# Designing a minibinder for a sulfur carrier protein

## The starting design and how it sits

The starting design is a 77-residue helical minibinder that lays its fourth helix across the target, a bacterial molybdopterin synthase sulfur carrier subunit. All structures and effects on binding described here come from a predictive model, with nothing measured at the bench.

Target sequence: MPNKLKIQYFALLREQRGLDEETVETKAATAEQLYEELVQKHGFGLPTSSLKVAVNDDFADWNAPLNDGDNVVFIPPVAGG

Starting binder: SNISKGEADRLLDRAKELVKKGEGDDEILAILSRAMREAKDDDELAAHVEEHIRRNFGAMADLTVHIFRLYLRKFRQ

Computed backbone of the complex, before any changes:
């Protein structure tokens, strides 16, 4: 069963996606798999090496498992680069 | 807390200048981490820090507040 996740975007990712947040259905098992799926769909330019990820308001590893109903935030650099 | 609201403002103004320059992400994060450590046991100071960021960081305010809150949550665990 795919998970239904809420994703929140900031800064360059918000600009590239065109949304502050969205709900997606996905079979991605980890934050990294989710981000790679979103890169394929939307063409995000930032690699995971330049980001941090938070799941349910806690910093998480990129291999952290995702569960139905999770809130996921991809955190780009504050300085913008 | 160990610092006043005015001292917190000066610390955050340094971060704001770095954000405006588009440089020094690691120094910005260090400043936010220090602001968190000063505010972790002082809800009034934490609220003041967030308000300062919202008023002064422009387009980066939402991201910056989010990071500050994540630091607070991690420390309180």
């Amino acid at each position: 069963m795919p998970n239904k996740l809420k994703i929140q975007y900031f800064a360059l990712l918000r600009e590239q996606r065109g949304l502050d947040e969205e709900t997606v259905e996905t079979k991605a098992a980890t934050a990294e798999q989710l981000y790679e799926e979103l890169v394929q769909k939307h063409g995000f330019g930032l690699p995971t090496s330049s980001l941090k990820v938070a799941v349910n308001d806690d910093f998480a590893d990129w291999n952290a498992p995702l569960n139905d109903g999770d809130n996921v935030v991809f955190i780009p650099p504050v300085a913008g680069g | 807390s160990n610092i006043s609201k005015g001292e917190a403002d000066r610390l955050l103004d340094r971060a704001k200048e770095l954000v405006k320059k588009g440089e020094g992400d690691d120094e910005i994060l260090a400043i936010l981490s220090r602001a968190m450590r000063e505010a972790k046991d002082d809800d009034e100071l934490a609220a003041h820090v967030e308000e300062h960021i919202r008023r002064n960081f422009g387009a980066m305010a939402d991201l910056t507040v989010h990071i500050f809150r994540l630091y607070l949550r991690k420390f309180r665990q």

Along binder helix 4, Met60, Leu63, His66 and Ile67 cover a nonpolar patch formed by target Phe10, Ala11, Val73, Ile75, Pro76 and Val78. Binder Leu70 and Tyr71 meet target Phe59, while binder Asp62 and Arg73 form salt bridges with target Arg14 and Asp57, respectively. From helix 2, binder Asp25 and Ile28 hold the target's tail around Val78.

Each mutant is built from, and compared with, the best design so far, called the reference. All mutations are in the binder.

## Helix 4 and the nonpolar patch

What does Leu63Tyr/Tyr71Gln do? On helix 4, Leu63 rests against target Phe10, Pro76 and Val78, and Tyr71 against target Phe59.

Prediction: The pair is expected to hurt badly, and no reliable binding arrangement emerges. A bulkier residue at 63 and the loss of a ring at 71 could both contribute.

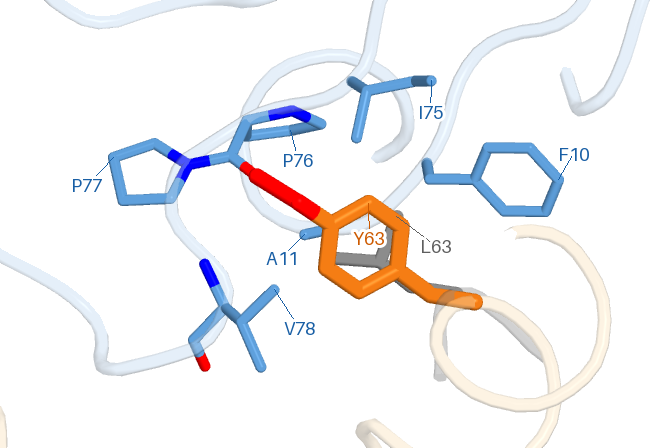
Leu63Tyr, with the old side chain gray, the new one orange, and target residues including Phe10, Pro76 and Val78 blue. Here and below, any dashes link polar atoms that lie close in one sampled model; the text counts only contacts that most of the models share.

How about His66Phe/Arg73His, on the same helix? His66 touches target Phe10 and Val73, while Arg73 both pairs with the charge of target Asp57 and hydrogen-bonds to its backbone.

Prediction: This mutant is expected to help, and it becomes the reference. Phe66 keeps the histidine's partners and adds target Ile75. His73 still touches target Asp57, without the salt bridge or hydrogen bond, and binder Leu70 gains contact with target Asp58. A fully nonpolar ring plausibly suits the patch better, though neither mutation is tested alone.

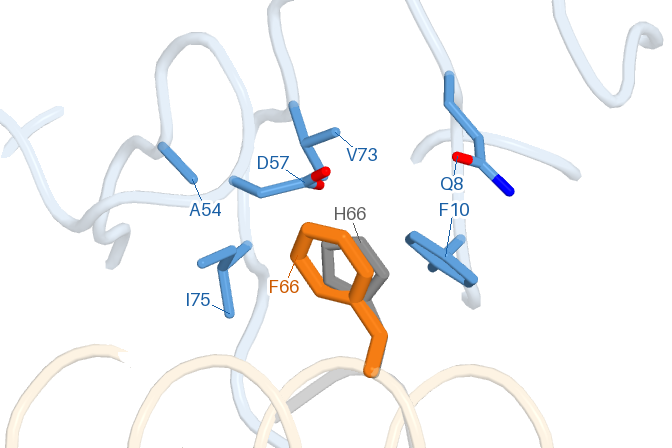
His66Phe among target Phe10, Ala54, Val73 and Ile75.

What follows from Glu23Asp/Asp62His/Leu63Tyr/Phe66Tyr? Binder loop residue Glu23 grazes target Ala79, Asp62 meets target Phe10 and Arg14, and Leu63 and Phe66 cover the nonpolar patch.

Prediction: Together they are expected to hurt. Tyr63 adds target Ala11 and Ile75 and a hydrogen bond to the backbone of target Pro76, but His62 lacks the salt bridge and Tyr66 loses target Ile75. Asp23 still grazes the tail. Binder Met60, Ile67 and Leu70 let go of target Ala11, Ile75 and Asp58, respectively, suggesting that gains at one position come with a poorer fit along the helix.

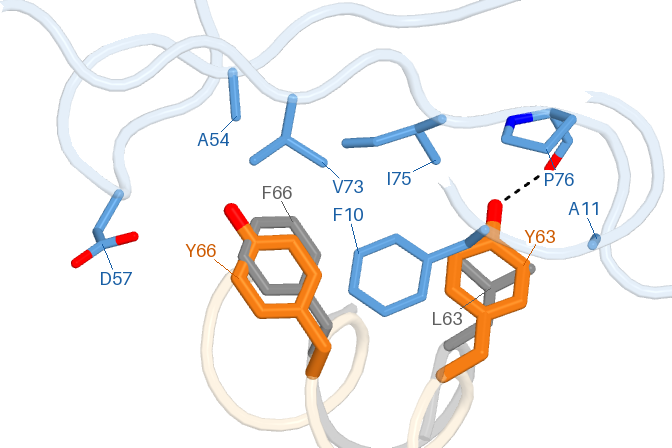
Leu63Tyr and Phe66Tyr beside target Phe10, Ala11, Ile75 and Pro76.

Where does Val19Ile/Glu23Ile/Asp62Ala/Leu63Asp lead? Val19, on helix 1, touches target Val78, and Glu23 brushes target Ala79. Asp62 pairs with target Arg14, and Leu63 sits on the patch.

Prediction: These changes are expected to hurt greatly, leaving the binder's placement uncertain. Burying a carboxylate at 63 would probably be costly, and alanine at 62 cannot make a salt bridge.

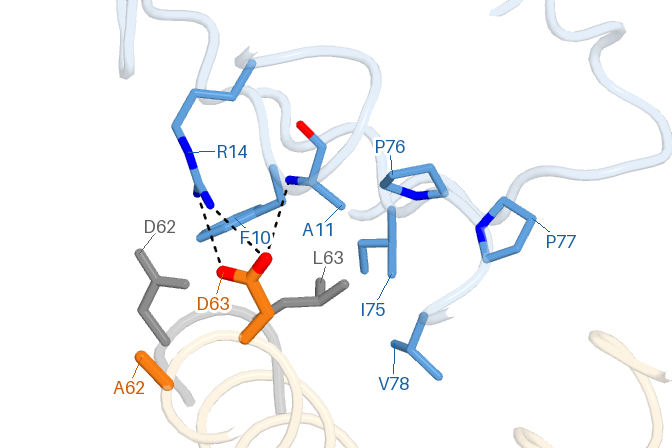
Leu63Asp and Asp62Ala near target Phe10, Arg14, Pro76 and Val78.

## Helix 1, behind the interface

What happens with Glu17Phe alone? Glu17 lies on helix 1 and has no persistent contact with the target.

Prediction: It is expected to help, and the reference now carries Glu17Phe/His66Phe/Arg73His. Phe17 makes no lasting contact either, so direct interactions do not explain the gain. An effect on the binder's own packing is one possibility.

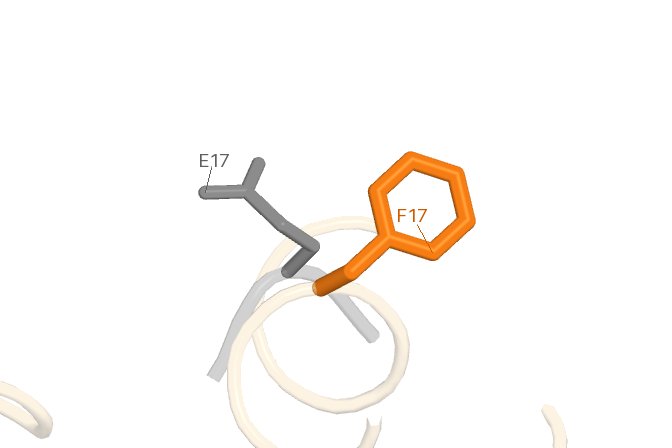
Glu17Phe, with no target residue near enough to draw.

## Helix 4 and the contacts around the target's tail

How does Asp62Trp/Leu63Glu/Ile67Glu/Leu70Ala fare? Along helix 4, Asp62 pairs with target Arg14, Leu63 covers the patch, Ile67 touches target Ile75, and Leu70 lies against target Ala54, Asp57 and Phe59.

Prediction: The combination is expected to hurt severely, with no dependable model of the complex. The likely trouble is that glutamates now face nonpolar surface, while the salt bridge and most of the side chain at 70 are gone.

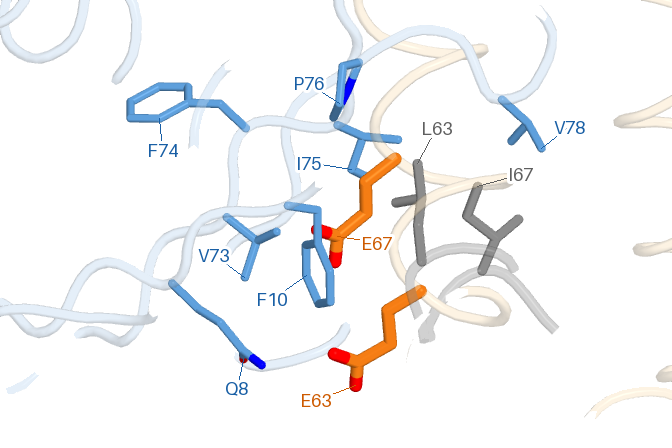
Leu63Glu and Ile67Glu, overlaid on the reference pose, near target Phe10, Ile75 and Val78.

And Gly22Asn/Leu29Glu/Ile67Ala/Leu70Phe? Loop residue Gly22 skims target Ala79, and Leu29 on helix 2 leans on target Lys52. Ile67 covers target Ile75, and Leu70 sits by target Ala54 and Phe59.

Prediction: This set is expected to hurt a great deal, and the binder finds no convincing position. Glu29 might in principle pair with target Lys52, but shrinking 67 while enlarging 70 may spoil the fit of helix 4.

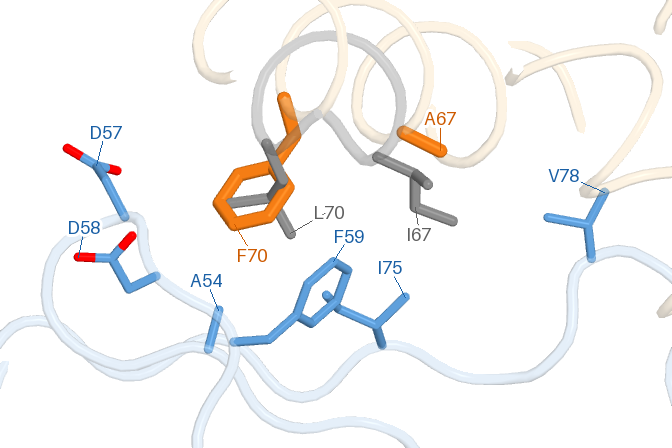
Leu70Phe and Ile67Ala beside target Ala54, Phe59 and Ile75.

What comes of Asp25Glu/Met60Leu/Asp62Ile/Ile67Pro? Asp25 hydrogen-bonds to the backbone of target Val78 and Ala79, and Met60 now touches target Ala11, Val78 and Gly81. Asp62 and Ile67 meet target Arg14 and Ile75, respectively.

Prediction: They are expected to hurt badly, and no trustworthy interface remains to inspect. Proline inside helix 4 is a natural suspect, since it cannot donate a helical hydrogen bond, but the other mutations may share the blame.

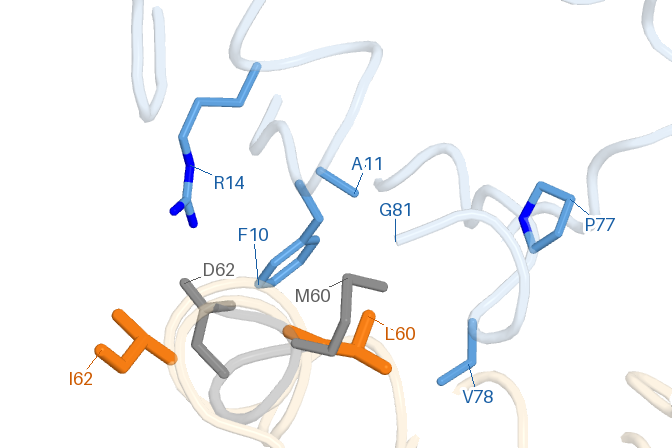
Met60Leu and Asp62Ile, placed on the reference pose, near target Ala11, Arg14, Val78 and Gly81.

What would Glu23Trp/Met60Asn/Leu70His/His73Tyr do? Glu23 and Met60 lie by the target's tail, and Leu70 by target Phe59. In this reference, His73 hydrogen-bonds to target Asp58.

Prediction: The mutations are expected to hurt sharply, leaving the docking unresolved. More polar side chains at 60 and 70 may weaken nonpolar packing toward both ends of the binding helix.

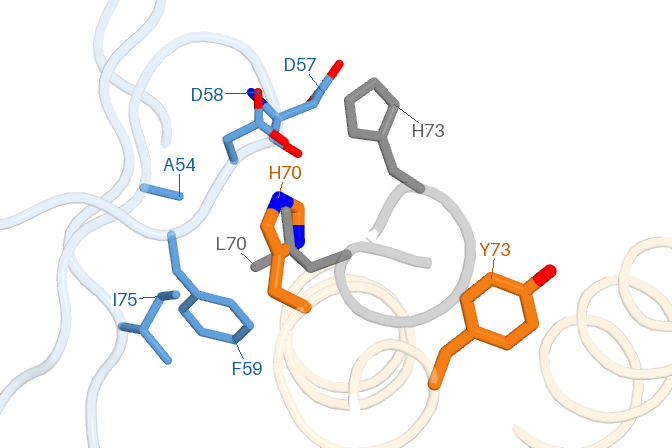
Leu70His and His73Tyr, superimposed on the reference pose, beside target Asp57, Asp58 and Phe59.

How does Gly24Val/Leu63Tyr/Phe66Leu/Tyr71Trp compare? Loop residue Gly24 just reaches target Ala79, Leu63 sits on the patch, and Tyr71 meets target Phe59. Phe66 now spans target Phe10, Ala54, Val73 and Ile75.

Prediction: This mutant is expected to hurt heavily and cannot be placed with confidence. The new residues are all fairly hydrophobic, which suggests that shape matters as well as nonpolar character.

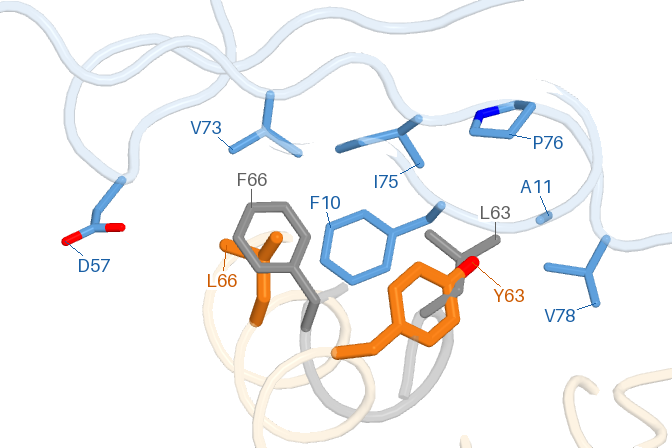
Leu63Tyr and Phe66Leu with target Phe10, Val73, Ile75 and Pro76.

What about Gly22Ser/Ile28Val/Leu29Gln/Leu70Tyr? Gly22 skims the tail, Ile28 on helix 2 touches target Val78 and Ala79, and Leu29 meets target Lys52. Leu70 nestles by target Ala54, Asp57 and Phe59.

Prediction: The changes are expected to hurt greatly, with no clear binding mode. Tyrosine may be too large at 70, as phenylalanine may be, and the helix 2 mutations also remove nonpolar surface.

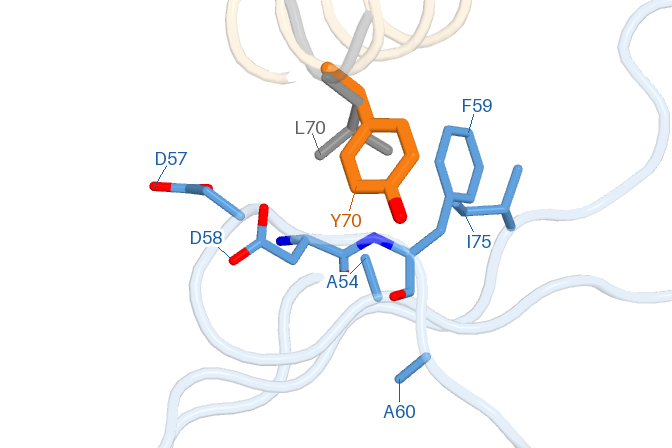
Leu70Tyr, laid over the reference pose, near target Ala54, Asp57 and Phe59.

Which way does Gly22Ser/Glu23Val/Leu29Phe/Asp62Phe go? The two loop residues brush target Ala79, Leu29 touches target Lys52, and Asp62 meets target Phe10 and Arg14.

Prediction: It is expected to hurt severely, and the model settles on no credible complex. Losing the partner for target Arg14 is a plausible contributor, although Asp62 is never changed alone.

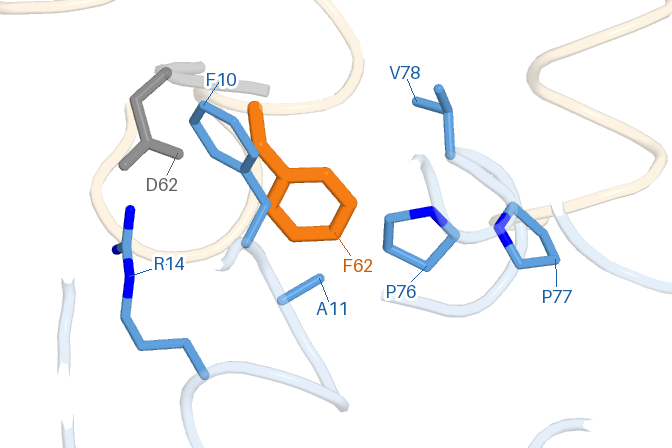
Asp62Phe, overlaid on the reference pose, beside target Phe10, Ala11 and Arg14.

## The middle of the patch

What does Phe66Leu do by itself? The ring it replaces lies across target Phe10, Ala54, Val73 and Ile75.

Prediction: Leucine is expected to hurt. It retains only target Phe10, apparently lacking the reach and breadth to cover the target's strands. The loss is smaller than with Gly24Val/Leu63Tyr/Phe66Leu/Tyr71Trp, so the accompanying mutations there probably add damage of their own.

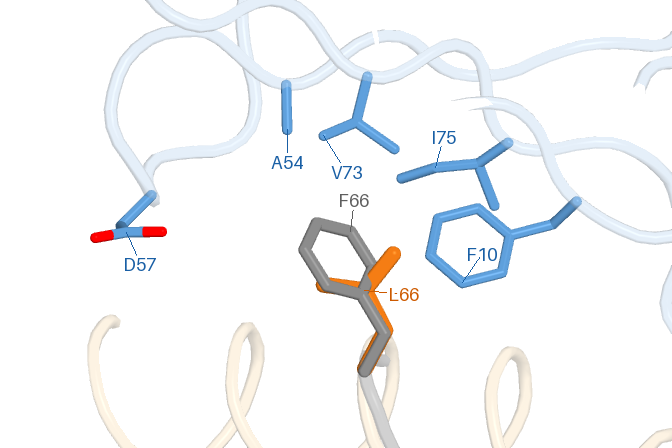
Phe66Leu among target Phe10, Ala54, Val73 and Ile75.

## The binding face and the helices behind it

What is the effect of Ala35Leu/Lys40Arg? Both positions are on helix 2, and neither consistently touches the target.

Prediction: The pair is expected to hurt. The new side chains also lack lasting target contacts, so the interface offers no explanation.

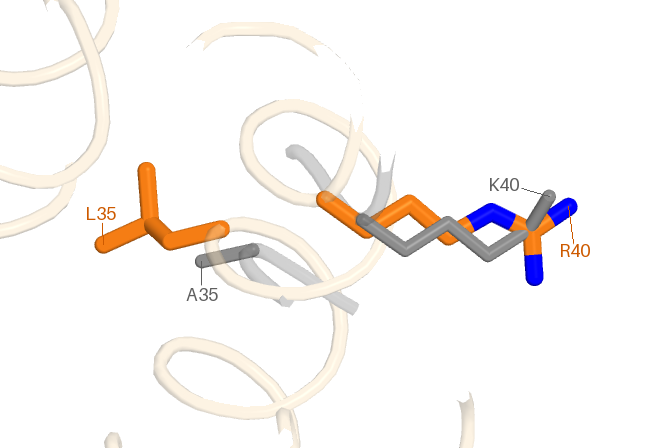
Ala35Leu and Lys40Arg, with no target residue close enough to show.

What results from Gly24Phe/Phe66Gln/Ile67Val/Tyr71Met? In the loop, Gly24 grazes target Ala79. On helix 4, Phe66 spans the patch, Ile67 rests on target Ile75, and Tyr71 meets target Phe59.

Prediction: Together these are expected to hurt badly, and no bound position can be assigned reliably. Glutamine probably covers the nonpolar patch poorly, in keeping with leucine's loss of contacts at 66, and the smaller side chains at 67 and 71 may loosen the fit further.

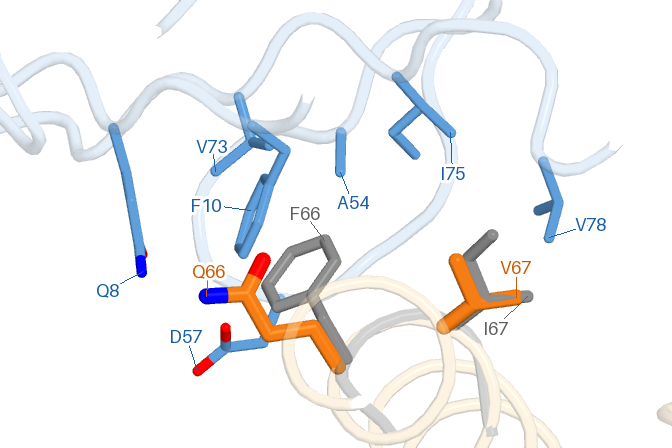
Phe66Gln and Ile67Val, superimposed on the reference pose, near target Phe10, Ala54, Val73 and Ile75.

And what of Glu44Ser, on helix 3, where the glutamate has no regular partner on the target?

Prediction: It is expected to make little difference, and the reference stays as it is. Ser44 likewise has no steady partner, consistent with a position that tolerates this swap.

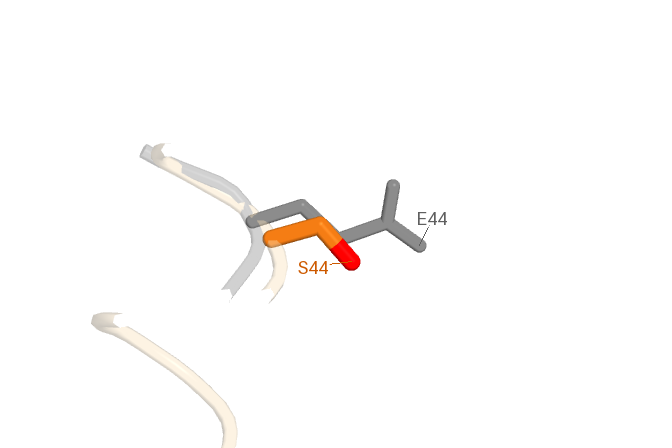
Glu44Ser, too far from the target for any of its residues to appear.

How does Asp9Ser/Lys20Glu/Asp25Asn/Met36Gly turn out? Asp9 and Lys20 on helix 1 and Met36 on helix 2 make no sustained target contact. Asp25 rests on target Pro77 and hydrogen-bonds to the backbone of target Val78 and Ala79.

Prediction: This mutant is expected to help greatly and becomes the reference. Asn25 keeps target Pro77 and the bond to Val78 but loses the bond to Ala79, and binder Met60 loses target Gly81. The other new residues form no steady contacts, so the interface does not account for the gain. Altered charge or helix packing might, but no single mutation can take the credit.

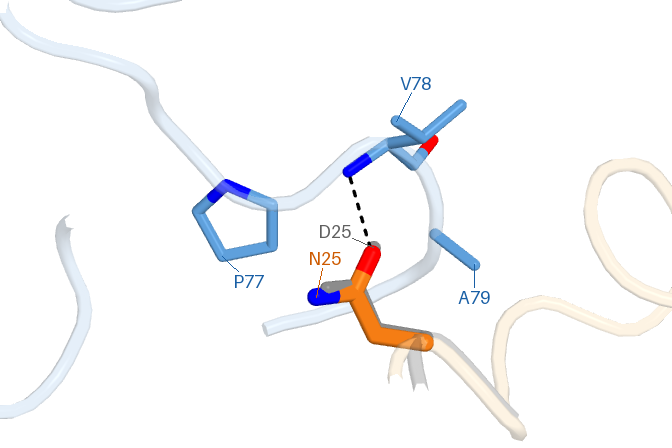
Asp25Asn beside target Pro77, Val78 and Ala79.

## The whole interface

The best design overall carries Asp9Ser/Glu17Phe/Lys20Glu/Asp25Asn/Met36Gly/His66Phe/Arg73His. It is predicted to bind far better than the start, with a confidently modelled interface.

Final binder: SNISKGEASRLLDRAKFLVEKGEGNDEILAILSRAGREAKDDDELAAHVEEHIRRNFGAMADLTVFIFRLYLHKFRQ

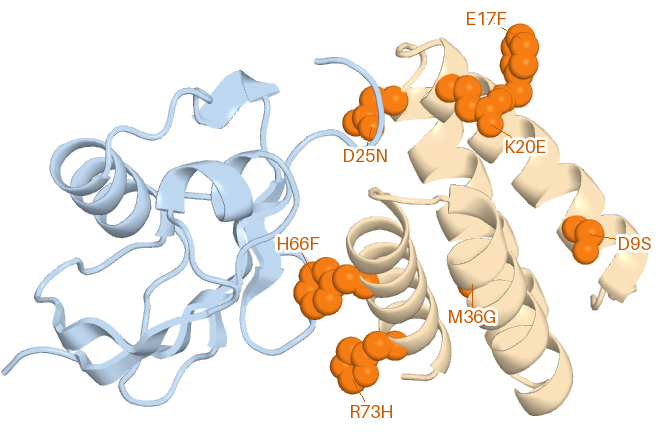
The final complex, with the target pale blue, the binder pale orange, and side chains that differ from the start as orange spheres.

What, then, does this target want? The predictions favor a closely fitted nonpolar stripe on binder helix 4. Phenylalanine at 66, covering target Phe10, Val73 and Ile75, has the most direct support, since leucine alone does worse there. Around it, Met60 and Leu63 meet target Val78, Ile67 meets target Ile75, and Leu70 and Tyr71 meet target Phe59. The case for keeping these residues rests on combined mutations.

At the margins, the favored design has an acid at 62 for target Arg14, and hydrogen-bonding His73 and Gln77 for target Asp58. On helix 2, a short polar side chain at 25 bonds to the tail's backbone, while aliphatic Ile28 and Leu29 rest on the tail and target Lys52, respectively.

The predictions disfavor combinations that put charge at 63 or 67, aromatic rings at 63 or 70, or proline within helix 4, as well as those that remove Asp62. They favor preserving this face while exploring the rest of the binder, where mutations can be expected to help or hurt without any steady contact with the target.